Biochemist: The target is a globin from Gammaproteobacteria, with this sequence: MQSKNGEYGVGENSYQMAGGLAGITRLVDEFYQNMDQFSSSKKIRDMHPSDLTDPRQKLAYFLSGWLGGPKLYSEHYGTINIPAAHKHLSVGHRESEAWLYCMQQAIENQPYQADFKVYLMQQLRVPAERIRQISGS

The starting minibinder is: HNLSPPARAAARRLVSLYHQTVHTLRMDGEYFVDPGSSGEEVESDRRFQRAHAERQFAIMAAIARAYGLEPLYRELRRRIERELQ

In silico complex, binder last:
Amino acid sequence: MQSKNGEYGVGENSYQMAGGLAGITRLVDEFYQNMDQFSSSKKIRDMHPSDLTDPRQKLAYFLSGWLGGPKLYSEHYGTINIPAAHKHLSVGHRESEAWLYCMQQAIENQPYQADFKVYLMQQLRVPAERIRQISGS
Amino acid sequence: HNLSPPARAAARRLVSLYHQTVHTLRMDGEYFVDPGSSGEEVESDRRFQRAHAERQFAIMAAIARAYGLEPLYRELRRRIERELQ
């Protein structure tokens, strides 16, 4: 076990290690700042509206539930239909890796323990890969 | 305390991988399959879940062989197999 504060993926442990909703919000804010900034993420950024307020909230609420915290996405937006929302997009390997790179850089800047940073990156590859598969390659 | 420090660390890693695997399968099922999903979407998700679990099994099996932890691996694998059903 690499965790110092409990078993990642058990109960709310990962959510709490991420800093709860406040910490997740900071992570997501930096993630989207990276997406605006990096040339490699231009195609992914162009799939988003100019105003990122709604995408920021949706991603933060999604991550809350994904990490074992409150199911805020479904509470606020209703049934999650990620396949339907992404079937029309052109997310290939380059776009998926660009998304993950924006996230990796945001994670590196957070006050997280080193083993949690590794765990969080590994976890986020899962939904990134599912979205790539749903949208096609 | 009866296992060597490396074997104890390996056992903890197996349990951690088990928890991470179960968590991932449950979140995938919750977020990527819904009552309105087509039969093809359900089958695609089942293939993804099986493929993910098999990758985790390969890692866990290698650790178990290296440290003589096969009984623990077999029990954890059995629990993950129940999640795939």

Structural biologist: Both the structures and the effects on binding come from computational predictions of the complex, not from measurements.

Biochemist: The first trial is M27R in the binder. Is that replacement worth keeping?

Structural biologist: No, predicted binding declines sharply. M27, in the binder's first helix, rests against the target's W66, and with arginine the binder has no reliable placement. A charged group is probably a poor substitute for methionine's flexible, nonpolar chain beside that ring. The starting design remains the incumbent.

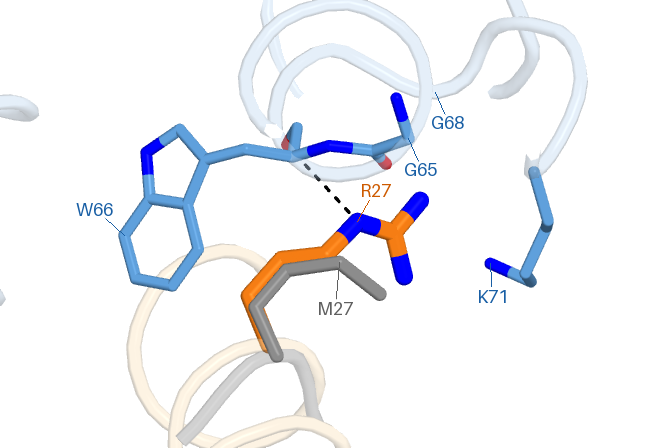
Binder replacement M27R, with the old side chain in gray, the new one in orange, and target residues G65, W66, G68 and K71 in blue. Each close-up shows one of several predicted models, with close polar atoms joined by dashes; the text follows the consensus of the predictions, so the two can differ.

Biochemist: If we make N2R and H52F together, do we lose affinity?

Structural biologist: No, we are predicted to gain it, and both enter the incumbent. Binder position 2, in a loop, has no consistent target contact either way. Position 52, in the second helix, only grazes the target's V126 before and after. Phenylalanine may suit that nonpolar neighbor, but the contacts neither explain the gain nor single out one replacement.

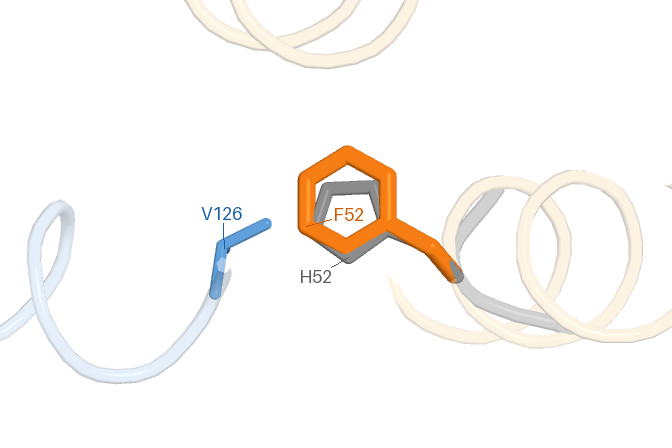
Binder replacement H52F beside target V126.

Biochemist: What happens to binding when the binder carries T24N?

Structural biologist: It is predicted to deteriorate badly, so T24 stays. Both residues at this first-helix position hydrogen-bond to the target's Q123 and lie against its V126. Elsewhere, binder F48 and F52 settle against target Q133 and V126 respectively, while binder Y31 loses target I82. Threonine's methyl group may fit better than a polar amide, though these shifts hardly explain so large a drop.

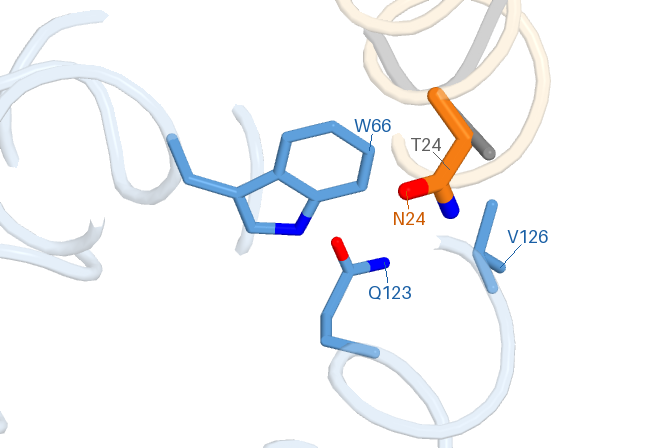
Binder replacement T24N with target W66, Q123 and V126.

Biochemist: Do E30D and D34P make this a better or a worse binder?

Structural biologist: Neither; it stays comparable in the predictions, and the pair is not kept. The shorter aspartate at binder position 30, in the first helix, retains the salt bridge to target K71 but loses the packing against it. In the following loop, D34 leans on target N81, whereas proline only brushes target T79, I80 and P83. Binder Y31 gains a hydrogen bond to the backbone of target F62, perhaps offsetting those losses.

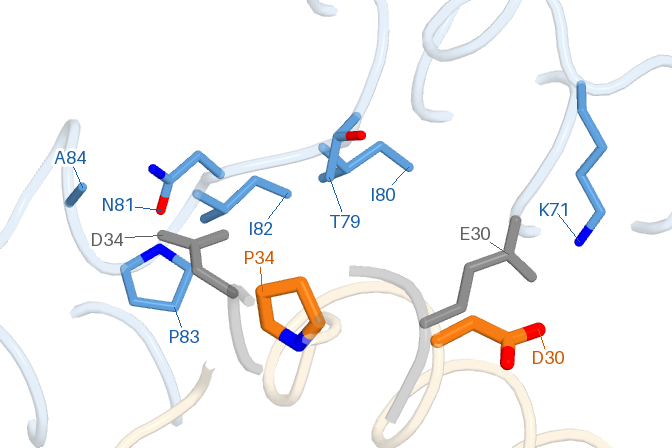
Binder replacements E30D and D34P with target K71, T79, I80, N81 and P83.

Biochemist: Consider Y31H. Does it raise, lower or preserve binding?

Structural biologist: It lowers predicted binding greatly and is dropped. Y31, at the end of the binder's first helix, nestles among target F62, W66, I80 and I82. With histidine, no dependable bound arrangement emerges. The smaller, more polar ring probably fills this hydrophobic pocket poorly.

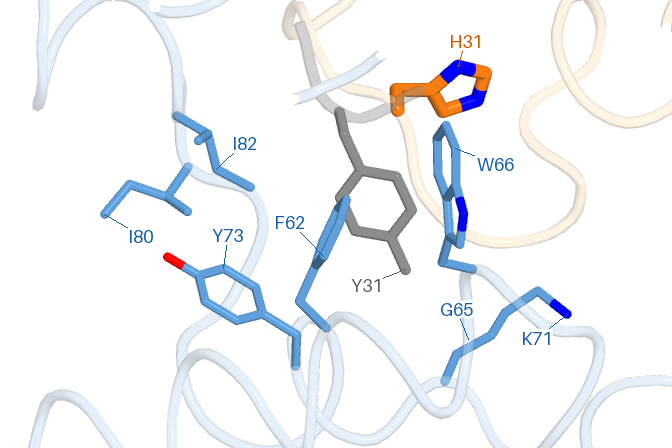
Binder replacement Y31H with target F62, W66, I80 and I82.

Biochemist: Would D45N be worth adopting?

Structural biologist: Yes, modelled binding improves, and it joins the incumbent. This second-helix position trades a salt bridge with target R130 for a hydrogen bond to it. Binder F48 also gains target Q133, while binder F32 loses target I134. A neutral amide may cost less to remove from water while still giving the arginine a partner.

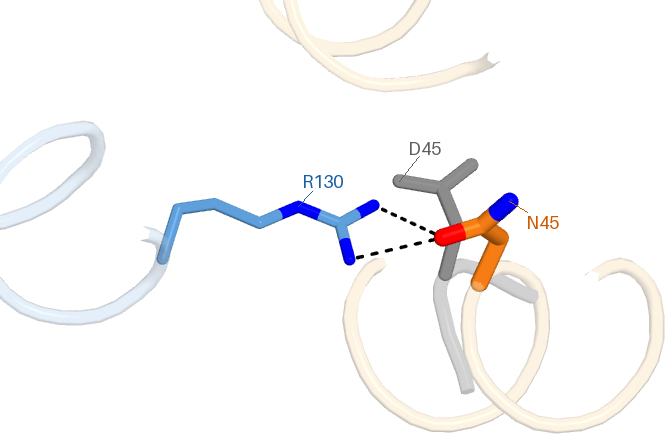
Binder replacement D45N beside target R130.

Biochemist: If we make Y31T and F32I, do we lose affinity?

Structural biologist: Yes, predicted affinity falls steeply, so the incumbent stands. Binder Y31 touches target F62, W66 and I82. Its loop neighbor F32 shares those partners and also reaches target P83, P127, R130 and I131. With both rings gone, the binder cannot be placed with confidence. Short, branched side chains probably cannot cover this surface, but the trial does not separate their effects.

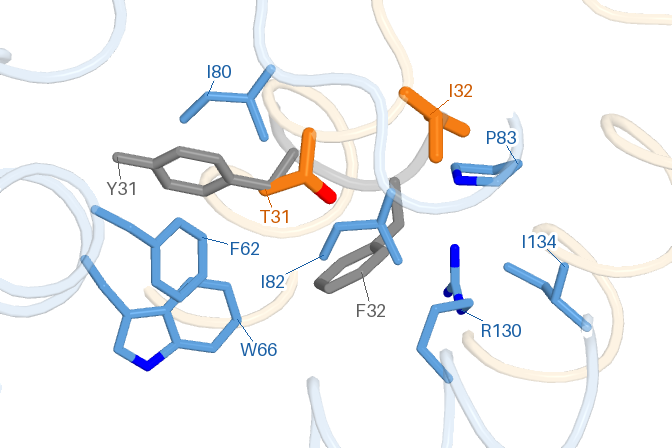
Binder replacements Y31T and F32I with target F62, W66, I82, P83 and R130.

Biochemist: What happens to binding with F32S alone?

Structural biologist: It is expected to stay level, and the incumbent keeps F32. Serine gives up much of the ring's hydrophobic contact, but still touches target P83 and R130 and hydrogen-bonds to the latter. Binder Y31 adds a backbone-to-backbone hydrogen bond with target I82, and binder Q20 and D28 pick up target Y8 and V126 respectively. These gains may compensate, so a residue with many contacts need not be irreplaceable.

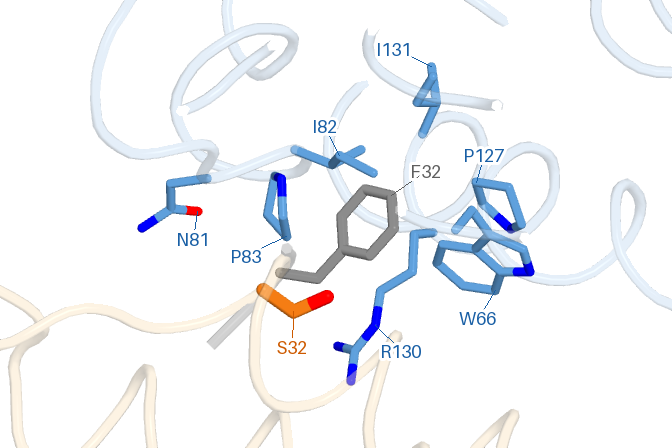
Binder replacement F32S with target W66, I82, P83, P127 and R130.

Biochemist: Does H19Y give a better or a worse binder?

Structural biologist: Neither; computed binding is comparable, and H19 stays. This first-helix histidine sits against target V10, and tyrosine reaches target E7 as well. Extra contact with that loop appears to add little.

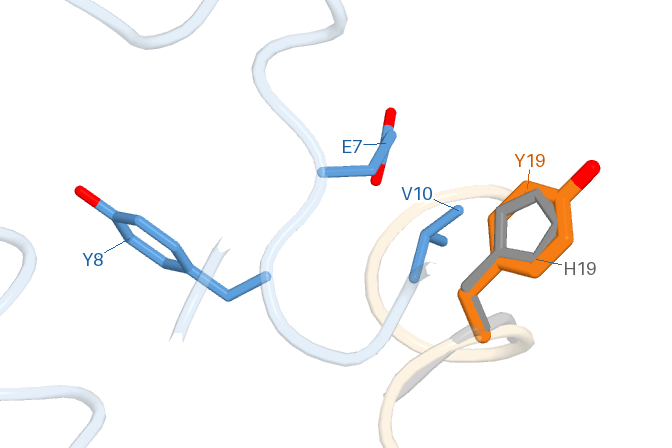
Binder replacement H19Y with target E7, Y8 and V10.

Biochemist: Consider R12T. Is binding raised, lowered or preserved?

Structural biologist: Preserved, according to the prediction, and the replacement is not carried forward. Neither residue at this early position in the binder's first helix makes lasting contact with the target, which probably explains the indifference.

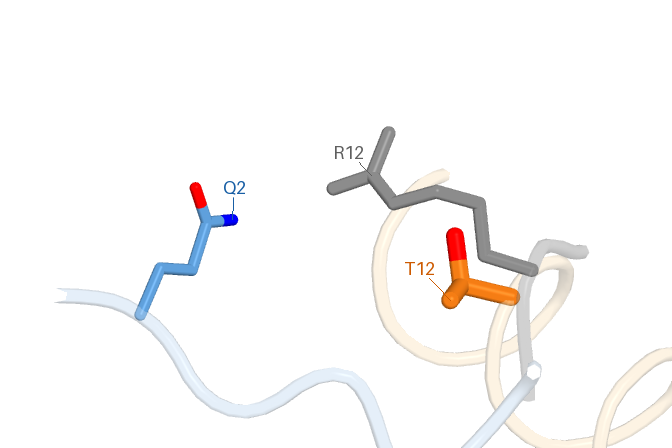
Binder replacement R12T with target Q2.

Biochemist: If E30D and Y31M were adopted together, would they be worth keeping?

Structural biologist: No, predicted binding declines heavily. Binder D30 again holds the salt bridge to target K71 without the packing. Methionine at binder position 31 keeps target F62 and W66 and adds G65, but loses I82. Since E30D is tolerated alongside D34P, the missing aromatic ring is the likelier cause, though Y31M is not tested alone.

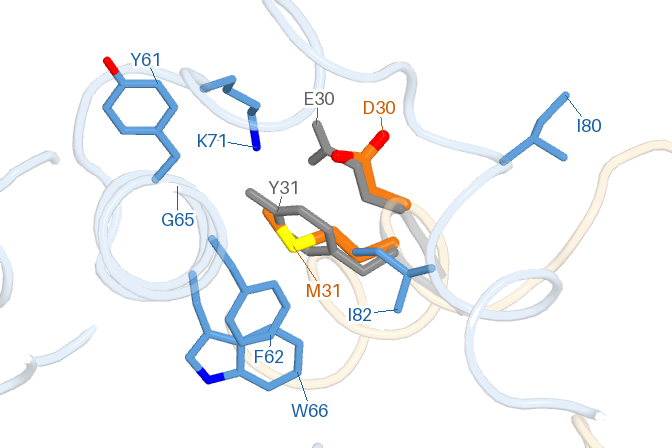
Binder replacements E30D and Y31M with target F62, G65, W66, K71 and I82.

Biochemist: If we combine M27R with R77E, do we lose affinity?

Structural biologist: Yes, computed affinity drops sharply, and neither is kept. Binder position 77, in the third helix, has no stable target contact in either form. Here binder R27 does lie against target W66 and hydrogen-bonds to the backbone of target G65, while binder F32 loses target I131. The large predicted loss with M27R alone points to the arginine, whose new bond may not repay the cost of partly burying a charge.

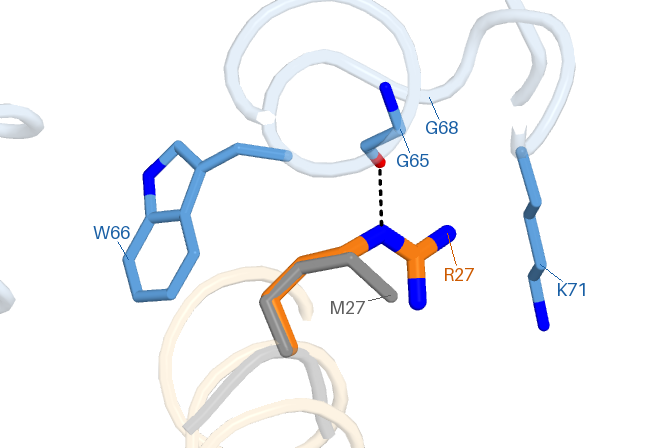
Binder replacement M27R with target G65, W66, G68 and K71.

Biochemist: What happens when the binder carries R13N and T24H?

Structural biologist: Modelled binding deteriorates severely, leaving the incumbent unchanged. Both positions are in the first helix, where R13 has no regular target partner and T24 engages target Q123 and V126. The variant has no trustworthy docking position. Histidine may be too bulky for threonine's place, but a contribution from R13N cannot be excluded.

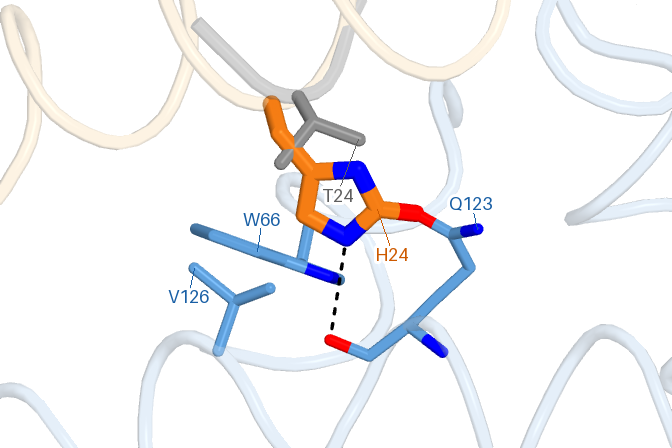
Binder replacement T24H with target W66, Q123 and V126.

Biochemist: Is the binder better or worse with M27Y?

Structural biologist: Much worse in the prediction, so M27 stays. Methionine lies against target W66, whereas tyrosine leaves the binder's placement uncertain. Together with the arginine results, this suggests a site that suits a slim nonpolar chain and resists larger side chains with polar ends.

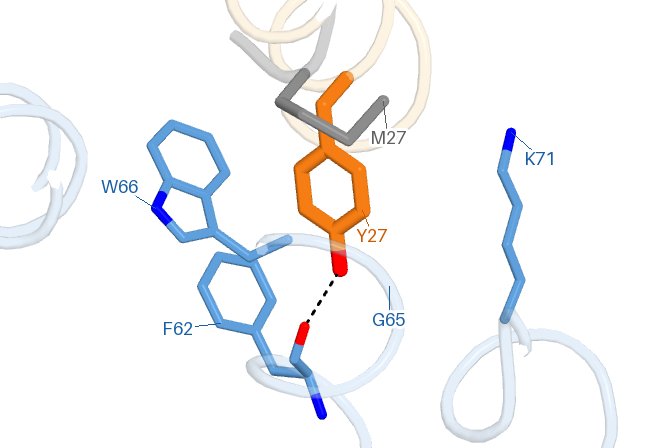
Binder replacement M27Y with target F62, G65, W66 and K71.

Biochemist: Consider D28I. Does it raise, lower or preserve binding?

Structural biologist: It raises predicted binding and becomes part of the incumbent. This first-helix position gives up a salt bridge with target R130 and packs against target V126 instead. Binder Y31 gains a hydrogen bond to the backbone of target W66, and binder F32 and D34 gain target I134 and T79 respectively. Nonpolar contact seems to be worth more here than the charge pair.

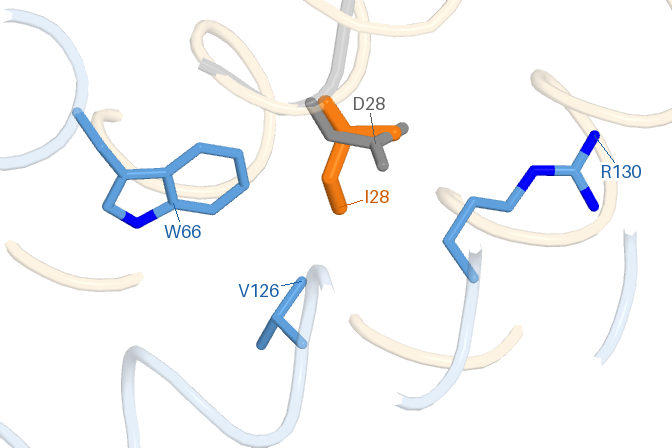
Binder replacement D28I with target W66, V126 and R130.

Biochemist: Would F32I together with F48L be worth keeping?

Structural biologist: No, binding is predicted to decline greatly. At binder position 32, isoleucine keeps target W66 and R130 and adds V126, but loses I82, P83, P127, I131 and I134. In the second helix, F48 spans target V126, E129, R130 and Q133, while leucine reaches only R130. Binder T24 and Y31 also lose target V126 and I82 respectively, and binder N45 loses its hydrogen bond. New contacts from binder S16, Q20 and D34 apparently do not compensate, and neither replacement can be blamed alone.

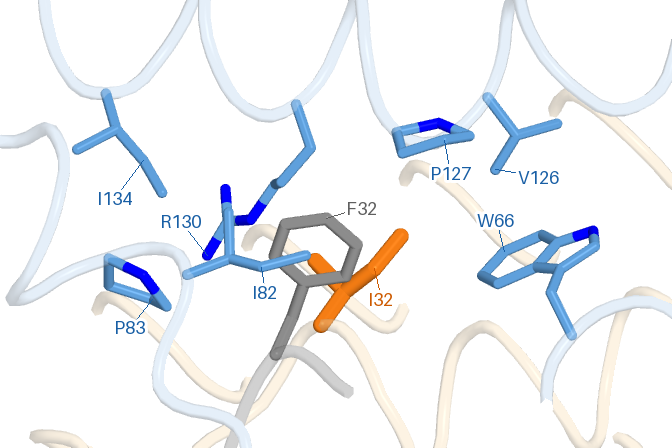
Binder replacement F32I with target W66, I82, P83, V126, R130 and I134.

Biochemist: Which design is best overall?

Structural biologist: The incumbent carrying N2R, D28I, D45N and H52F, which is predicted to bind far better than the start, with a confidently modelled interface. Its sequence is: HRLSPPARAAARRLVSLYHQTVHTLRMIGEYFVDPGSSGEEVESNRRFQRAFAERQFAIMAAIARAYGLEPLYRELRRRIERELQ

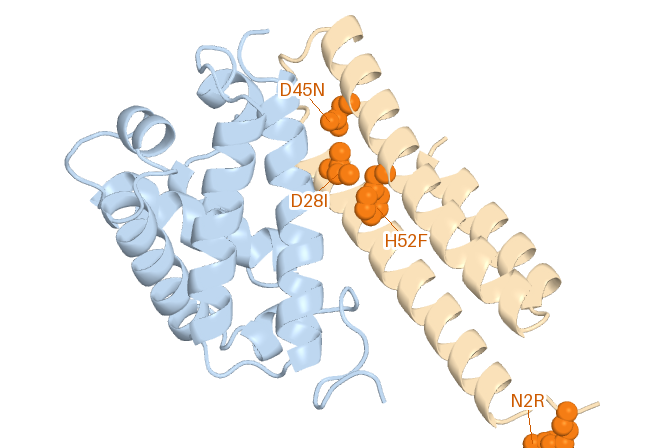
The whole final complex, with the target in pale blue, the binder in pale orange, and side chains that differ from the start as orange spheres.

Biochemist: What does this target want from a binder?

Structural biologist: The predictions favor a first helix fitted closely to the hydrophobic surface around target W66. That means a small threonine at binder position 24 against target Q123 and V126, a flexible methionine at 27 against target W66, and a tyrosine at 31 among target F62, W66 and I82. Every trial that changes one of these three brings a large predicted loss.

Near target R130, they favor neutral side chains over aspartates: nonpolar isoleucine at binder position 28 and hydrogen-bonding asparagine at 45. Binder F32 and F48 cover the surrounding surface, although serine can stand in at 32. Binder F52 is favored together with R2, their separate contributions unknown, while the replacements tried at 12 and 19 make little difference.

On the binder, the predictions argue against asparagine and probably histidine at 24, charge or bulk at 27, smaller side chains at 31, and exchanging both rings at 32 and 48 for branched aliphatic chains.